# Editing an antibody against a Vagococcus DUF2187 protein

The target is a DUF2187 domain-containing protein from Vagococcus: MIGVNKDNVELGEKYNCKTSLLEREFSGTIIAKYENTCIVELLSCAFEDSQKALEYNNRFVIGFNDLA

The starting antibody Fv, numbered sequentially along each chain: VH: EVQLVESGGGLVQPGGSLRLSCAASGFTLRFMVIHWVRQAPGKGLEWVASIDAYDGDTSYADSVKGRFTISADTSKNTAYLQMNSLRAEDTAVYYCARSFRKNPFDPGYPPLDYWGQGTLVTVSS VL: DIQMTQSPSSLSASVGDRVTITCRASQSVSSYLAWYQQKPGKAPKLLIYSASKLYSGVPSRFSGSRSGTDFTLTISSLQPEDFATYYCQQGYSLPFTFGQGTKVEIK

Computed backbone of the complex, before any changes:
């Protein structure tokens, strides 16, 4: 099965996202994409991660393998 | 430093109107939910209204539906409560408070983690 | 609407005492229960969220627990700054509802 990659990920669409910077997965939208990563704007996450997400201005660099 | 500052309270006659403001600083309103919670003199806390500043979604307590309107202006980092057709029972200190946005995969809501100091609304003849 | 019933409505205690406040929901709220502290003339402050999780900066003498629809706030050793009114709040469904409050007074 072909996973998420640059060719099939869509700007503005919602994804479940993973990052080692937060404890749990979060919901986010793609605001920019590059060769191996994208910029995701966080829409919502677990409360425990919320203050840390604000410290990153609710934006994260996410590899395509960390999108679902 | 996270701050919420309410303003616009005062004395008003029954049937009158007031507009409360909740000015936010130390964080961007765009990613937050703003709540109004009121406390009548010597009484407990009553939730009044909420607005998700990201998508504009609003909710109201039954006691204020049709009379109060919550809004947000993210360019001014400020939320508002327009109160029309005021009644004596609306007399209270009005607090604004923030929460993070509801996670749609979560059955419940985040807590109210920062509160302003309140503004007094007195509705009296 | 989900009704939250706190008990006691007030209590008197001495510095160093263990204090327990209870809050009962009229139906299940899962663990979506918060506790707030309010001092006279001041806004409430968040203490506990998700029934038992300590909010950042809150002293470890505060703790929360859940048994079904019964929730408990415990202060293990009361300090002078803890004399205040405490409110529970369910955050499971709208409208958000608060308990009637518990005033903790100096003995």
């Amino acid at each position: 099965m072909i996973g998420v990659n640059k060719d099939n990920v869509e700007l503005g669409e919602k994804y479940n996202c993973k990052t080692s910077l937060l404890e749990r997965e979060f919901s986010g939208t793609i605001i920019a994409k590059y060769e191996n990563t994208c910029i995701v704007e966080l829409l919502s996450c677990a409360f425990e991660d919320s203050q840390k997400a604000l410290e990153y201005n609710n934006r994260f660099v996410i590899g395509f393998n960390d999108l679902a | 430093e996270v701050q919420l500052v309410e303003s616009g309270g005062g004395l008003v006659q029954p049937g009158g109107s007031l507009r409360l403001s909740c000015a936010a600083s130390g964080f961007t309103l765009r990613f937050m939910v703003i709540h109004w919670v009121r406390q009548a003199p010597g009484k407990g806390l009553e939730w009044v209204a909420s607005i998700d500043a990201y998508d504009g979604d609003t909710s109201y307590a039954d006691s204020v539906k049709g009379r109060f309107t919550i809004s947000a202006d993210t360019s001014k980092n400020t939320a508002y409560l327009q109160m029309n057709s005021l009644r004596a029972e609306d007399t209270a200190v009005y607090y604004c408070a923030r929460s993070f946005r509801k996670n749609p995969f979560d059955p419940g809501y985040p807590p109210l983690d920062y509160w302003g100091q309140g503004t007094l609304v007195t509705v009296s003849s | 609407d989900i009704q939250m019933t706190q008990s006691p409505s007030s209590l008197s205690a001495s510095v160093g005492d263990r204090v327990t406040i209870t809050c009962r929901a009229s139906q299940s709220v899962s663990s979506y229960l918060a506790w707030y502290q309010q001092k006279p003339g001041k806004a409430p402050k968040l203490l506990i969220y998700s029934a038992s999780k300590l909010y950042s900066g809150v002293p470890s003498r505060f703790s929360g627990s859940r048994s079904g629809t019964d929730f408990t706030l415990t202060i293990s050793s009361l300090q002078p700054e803890d004399f205040a009114t405490y409110y529970c709040q369910q955050g499971y469904s709208l409208p958000f509802t608060f308990g009637q409050g518990t005033k903790v007074e100096i003995k």

All structures and binding effects here are computed and would need testing by experiment.

## Trial 1: heavy D113→E

Problem: Heavy D113, in CDR-H3, has no assignable contacts because the starting design lacks a reliable pose. Does glutamate tighten or loosen predicted binding?

Solution: It loosens it. The pose remains uncertain, so contacts offer no explanation.

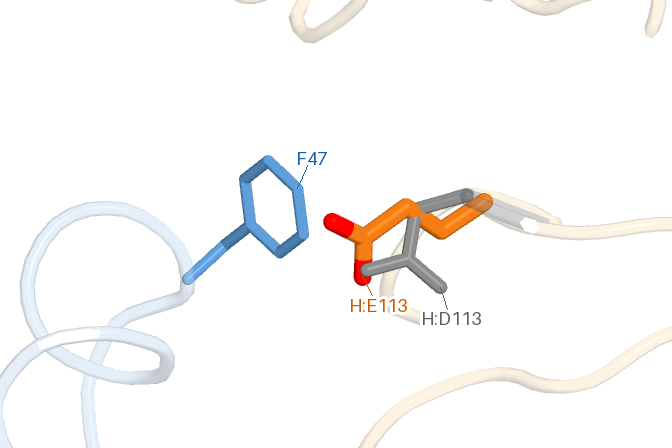
Heavy D113→E near target F47, with the old side chain gray, the new orange and the target blue. Dashes in these pictures mark polar contacts in a single prediction; the text goes by what most predictions agree on, which may be fewer bonds.

## Trial 2: heavy Y54→F + light Y49→G

Problem: These tyrosines, in CDR-H2 and the light framework, also lack assignable partners. Is the pair of edits a gain or a loss?

Solution: A predicted loss. One edit removes a hydroxyl and the other a whole side chain, but without a dependable pose neither can be blamed.

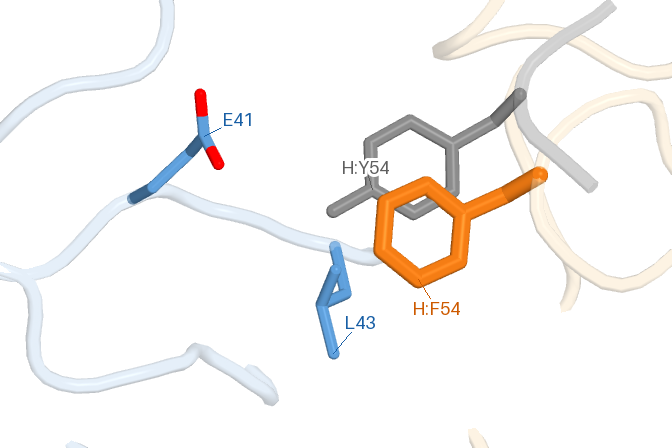
Heavy Y54→F near target E41 and L43.

## Trial 3: heavy F31→L

Problem: Heavy F31 sits in CDR-H1, its partners unknown. Is leucine deleterious?

Solution: No, it is predicted to be highly advantageous, and this becomes the running best. A credible pose emerges, with heavy L31 grazing target E41, L42, L43 and N58. A smaller hydrophobic side chain may fit where the ring could not.

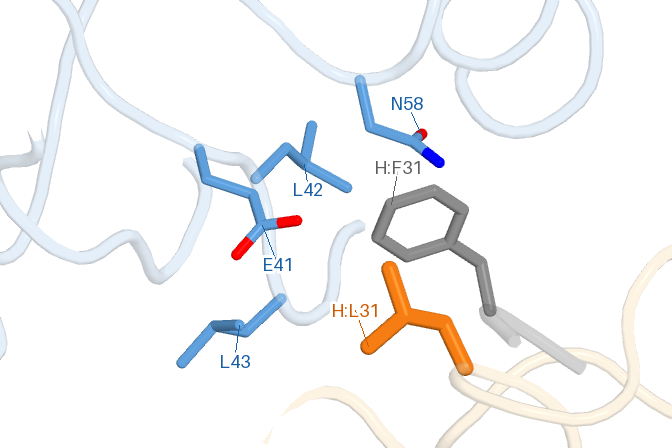
Heavy F31→L with target E41, L42, L43 and N58.

## Trial 4: heavy K102→G + F105→S + P107→D

Problem: In CDR-H3, K102 grazes target S44, F105 rests on target N16, and P107 has no lasting partner. How do these edits look?

Solution: Poor; predicted binding deteriorates. Heavy G102 brushes target S44 and C45, S105 brushes target R24, and D107 stays unpaired. Heavy D113 loses target F47, and light K53 its salt bridge to target E48, perhaps because the loop loosens.

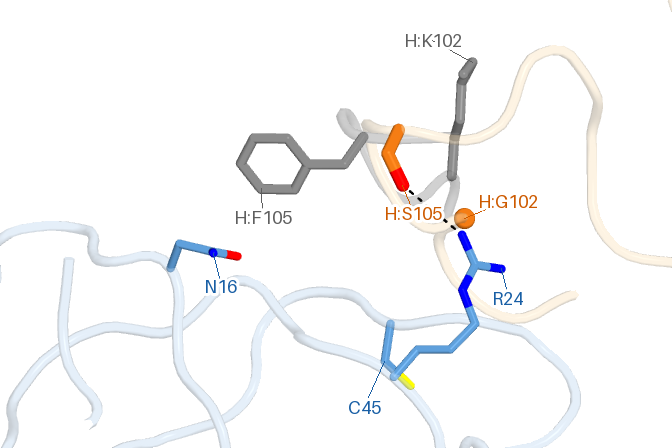
Heavy F105→S + K102→G with target N16, R24 and C45.

## Trial 5: heavy D106→S + light Y49→R

Problem: Heavy D106 forms a salt bridge with target R24, and light Y49 lies against target F47. Does the variant bind more tightly or more loosely?

Solution: Far more loosely, the prediction says, with no trustworthy pose. Losing either the charge pair or the aromatic packing could be responsible.

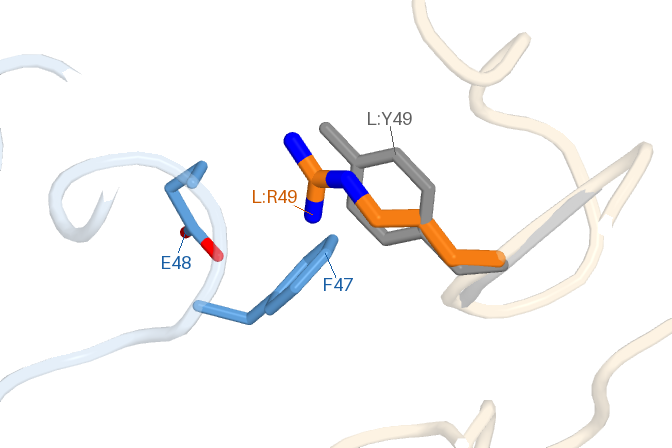
Light Y49→R, overlaid on the earlier design's pose, with target F47 and E48.

## Trial 6: light Y49→V

Problem: Now only the tyrosine against target F47 changes. Gain or loss?

Solution: A large predicted loss, and the pose becomes uncertain. Valine is hydrophobic but probably too short to replace the ring.

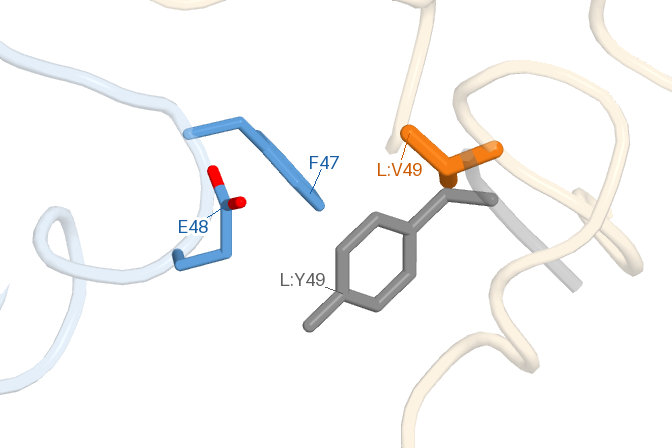
Light Y49→V with target F47 and E48.

## Trial 7: heavy R30→I + K102→G + N103→D

Problem: Heavy R30, in CDR-H1, pairs with target E41, K102 grazes target S44, and N103 packs against target C45. Are these edits deleterious?

Solution: Yes, severely so in the model, leaving no reliable pose. Removing two positive charges and adding a negative one may suit this acidic target poorly.

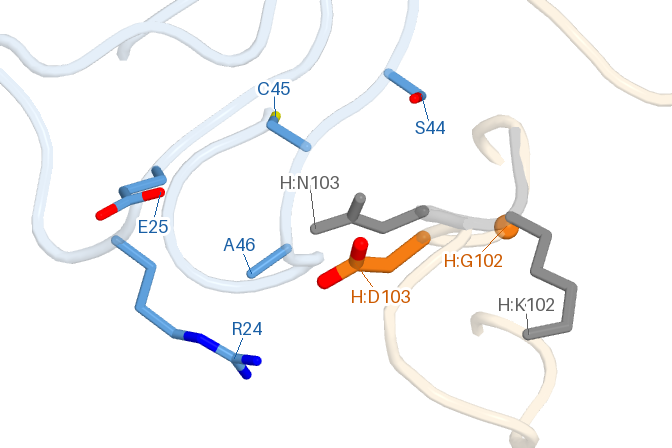
Heavy N103→D + K102→G with target R24, E25, S44, C45 and A46.

## Trial 8: heavy K102→H + P111→Y + light Y49→F

Problem: Heavy K102 skims target S44, while heavy P111 (CDR-H3) and light Y49 flank target F47. How does this combination look?

Solution: Very poor; predicted binding falls sharply and the pose is unresolved. Tyrosine may crowd the proline's space, though any of the edits could contribute.

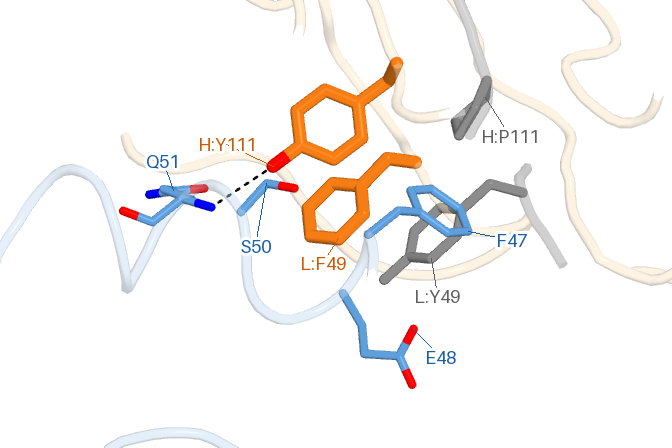
Heavy P111→Y + light Y49→F with target F47, E48, S50 and Q51.

## Trial 9: heavy F100→H + F105→S + light S52→N

Problem: Heavy F100, in CDR-H3, covers target helix residues F47, S50 and L54. Heavy F105 meets target N16, and light S52 (CDR-L2) has no regular partner. Tighter or looser?

Solution: Neither; predicted binding is about equal, and the running best stands. Heavy H100 keeps the same partners, suggesting another flat ring can serve. Heavy S105 brushes target R24, and light N52 stays free.

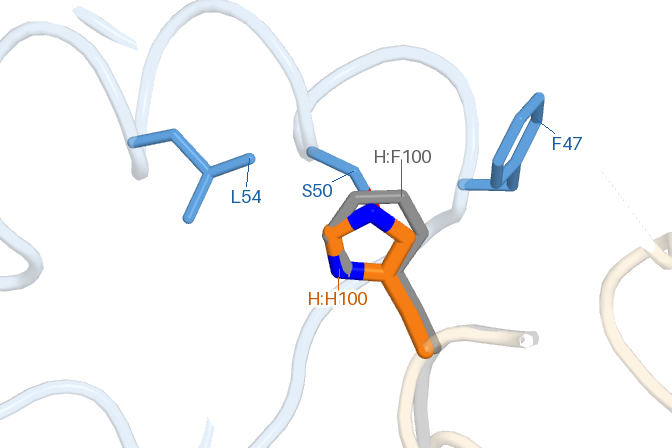
Heavy F100→H with target F47, S50 and L54.

## Trial 10: heavy P104→I + F105→H + D113→E

Problem: In CDR-H3, P104 skims target S44, F105 rests on target N16, and D113 on target F47. Is this a gain or a loss?

Solution: A predicted gain, and all three edits enter the running best. Heavy I104 packs against target S27, H105 adds a hydrogen bond while still resting on target N16, and E113 retains target F47. The new strand contacts may explain it, but no edit earns sole credit.

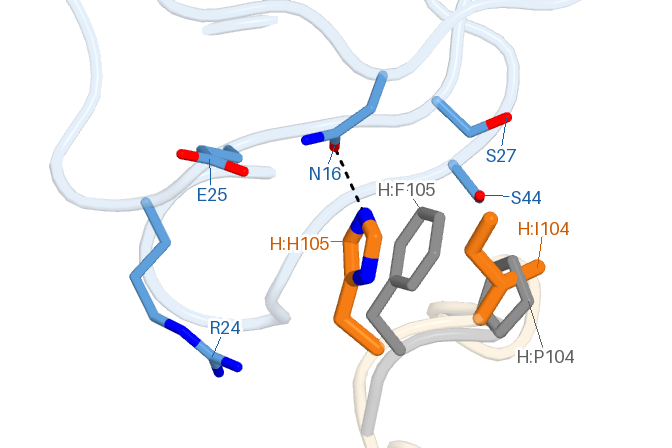
Heavy F105→H + P104→I with target N16, R24, E25, S27 and S44.

## Trial 11: heavy I104→T + light Y49→I

Problem: Heavy I104 leans on target S27, and light Y49 on target F47. Are these replacements deleterious?

Solution: Yes, predicted binding drops steeply, with no dependable pose. Isoleucine, like valine, probably cannot replace the tyrosine ring, and the smaller, polar threonine may add to the cost.

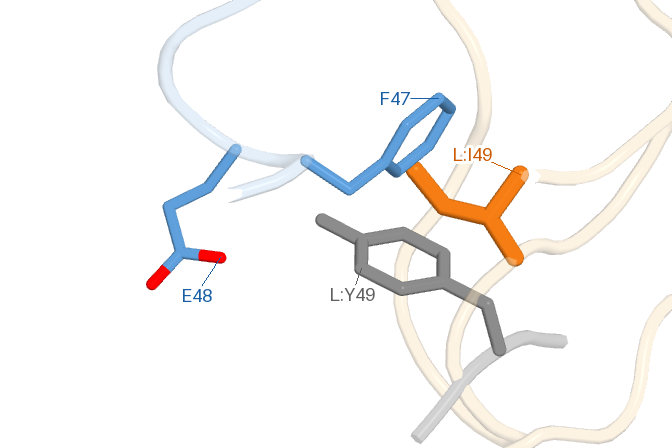
Light Y49→I with target F47 and E48.

## Trial 12: heavy P111→W

Problem: Heavy P111 nestles against target F47. How does tryptophan look?

Solution: Very poor in the prediction, and the pose is no longer credible. Proline's compactness and backbone constraint may both matter here.

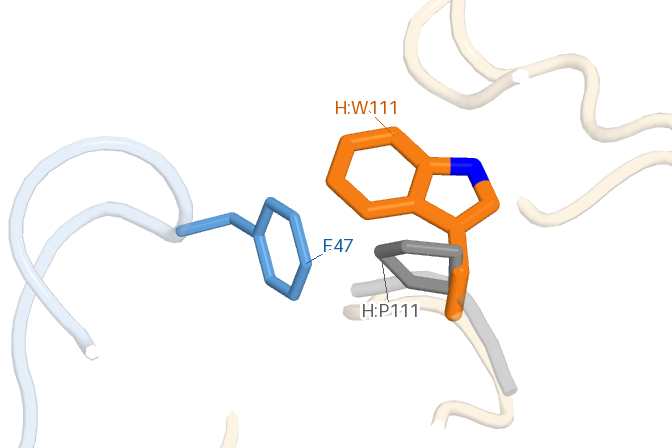
Heavy P111→W with target F47.

## Trial 13: heavy L31→K + N103→G

Problem: Heavy L31 now packs against target N58, and N103 against target C45 and A46. Does the variant hold more tightly or more loosely?

Solution: Much more loosely, as modelled, without a reliable pose. Lysine puts charge into a packing position and glycine removes a side chain; either could hurt.

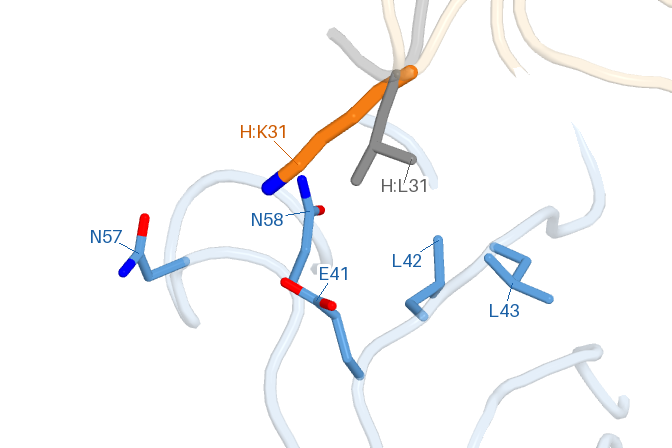
Heavy L31→K with target E41, L42, L43, N57 and N58.

## Trial 14: heavy K102→L

Problem: Heavy K102 makes only glancing contact with target S44. Is leucine a gain or a loss?

Solution: A large predicted loss, leaving the pose uncertain. So faint a contact does not explain this, though lysine's charge may complement the acidic target from a distance.

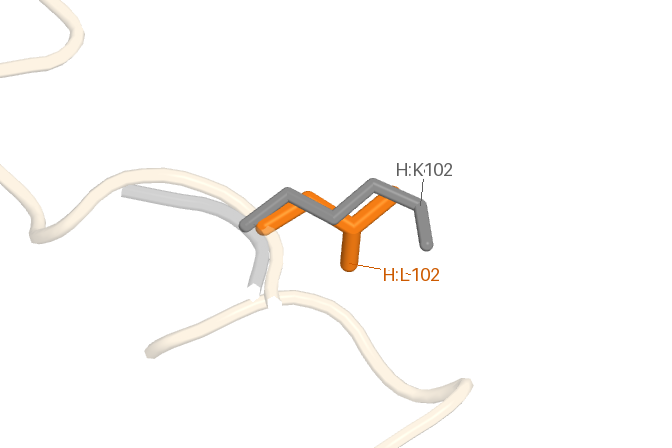
Heavy K102→L, with no target residue near enough to draw.

## Trial 15: heavy N103→R + D106→Q

Problem: Heavy N103 rests on target C45 and A46, and D106 pairs with target R24. Are these edits deleterious?

Solution: Yes, strongly so by prediction, and the pose shifts. Heavy R103 meets target E13 and Y15 and hydrogen-bonds to the backbone of target K14 and A68. Heavy Q106 has no stable partner, while I104 loses target S27 and H105 its hydrogen bond. The new contacts apparently cannot replace the old.

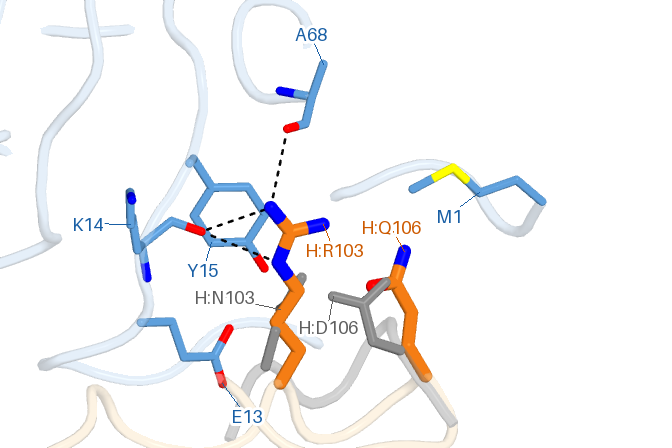
Heavy N103→R + D106→Q, with the earlier binder overlaid on the variant's pose, near target M1, E13, K14, Y15 and A68.

## Trial 16: heavy N103→F + D106→E

Problem: Again the old partners are target C45 and A46 for heavy N103, and target R24 for heavy D106. How does this pair look?

Solution: Promising; predicted binding improves, and both edits join the running best. Heavy F103 spans target F26, S44, C45 and A46, E106 keeps the salt bridge, and L31 gains packing against target E41. The ring plausibly fills a largely hydrophobic patch, although the edits are not tested separately.

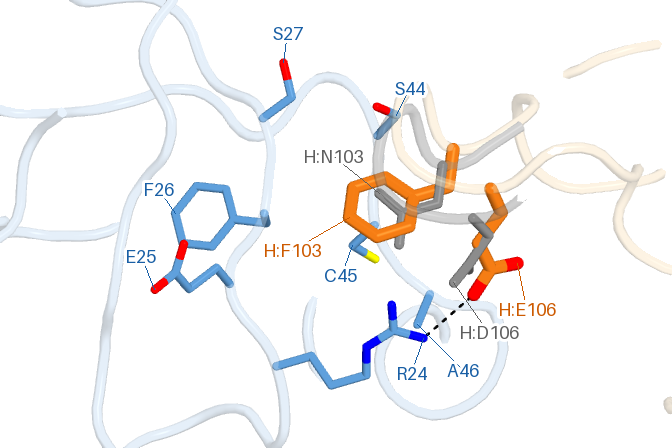
Heavy N103→F + D106→E with target R24, E25, F26, S27, S44, C45 and A46.

## Trial 17: heavy P111→W + E113→W

Problem: Heavy P111 and E113 both touch target F47. Do two tryptophans tighten or loosen binding?

Solution: They loosen predicted binding greatly. Heavy W111 still meets target F47 and W113 reaches target L54, but heavy I104 loses target S27 and light K53 its bridge to target E48. The extra bulk probably pries neighboring contacts apart.

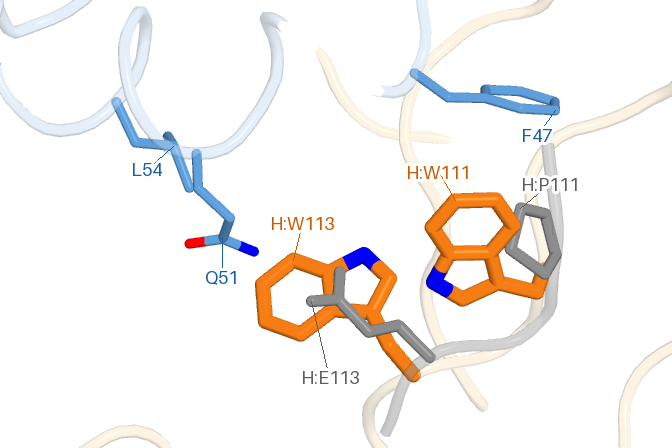
Heavy E113→W + P111→W with target F47, Q51 and L54.

## The overall best design

The design from trial 16 carries heavy F31→L + N103→F + P104→I + F105→H + D106→E + D113→E. It has a confidently modelled interface and is predicted to bind far better than the start.

Its sequence: VH: EVQLVESGGGLVQPGGSLRLSCAASGFTLRLMVIHWVRQAPGKGLEWVASIDAYDGDTSYADSVKGRFTISADTSKNTAYLQMNSLRAEDTAVYYCARSFRKFIHEPGYPPLEYWGQGTLVTVSS VL: DIQMTQSPSSLSASVGDRVTITCRASQSVSSYLAWYQQKPGKAPKLLIYSASKLYSGVPSRFSGSRSGTDFTLTISSLQPEDFATYYCQQGYSLPFTFGQGTKVEIK

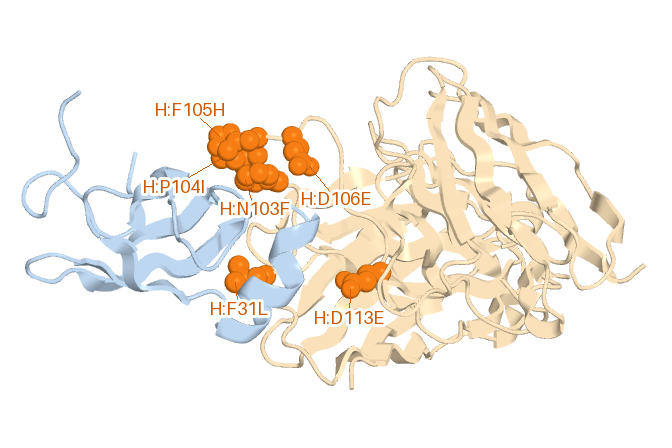
The final complex, with the target pale blue, the binder pale orange and changed side chains as orange spheres.

## What this target wants

The predictions favor enclosing target F47 with rings at heavy 100 and light 49, compact prolines at heavy 110 and 111, and heavy E113. Nearby, heavy M32 and F100 cover target L54.

They also favor hydrophobic packing along the strands and adjoining loops: heavy L31 on target E41 and N58, Y54 on target L43, F103 on target F26 and S44 through A46, and I104 on target S27. Heavy R101 hydrogen-bonds to the backbone of target L43, whereas the bond from H105 is not among the final design's steady contacts.

Charges should be complementary: heavy R30 with target E41, an acid at heavy 106 with target R24, and light K53 with target E48.

The predictions argue against shrinking light Y49, putting large aromatics at heavy 111, or replacing heavy K102, however little it appears to touch.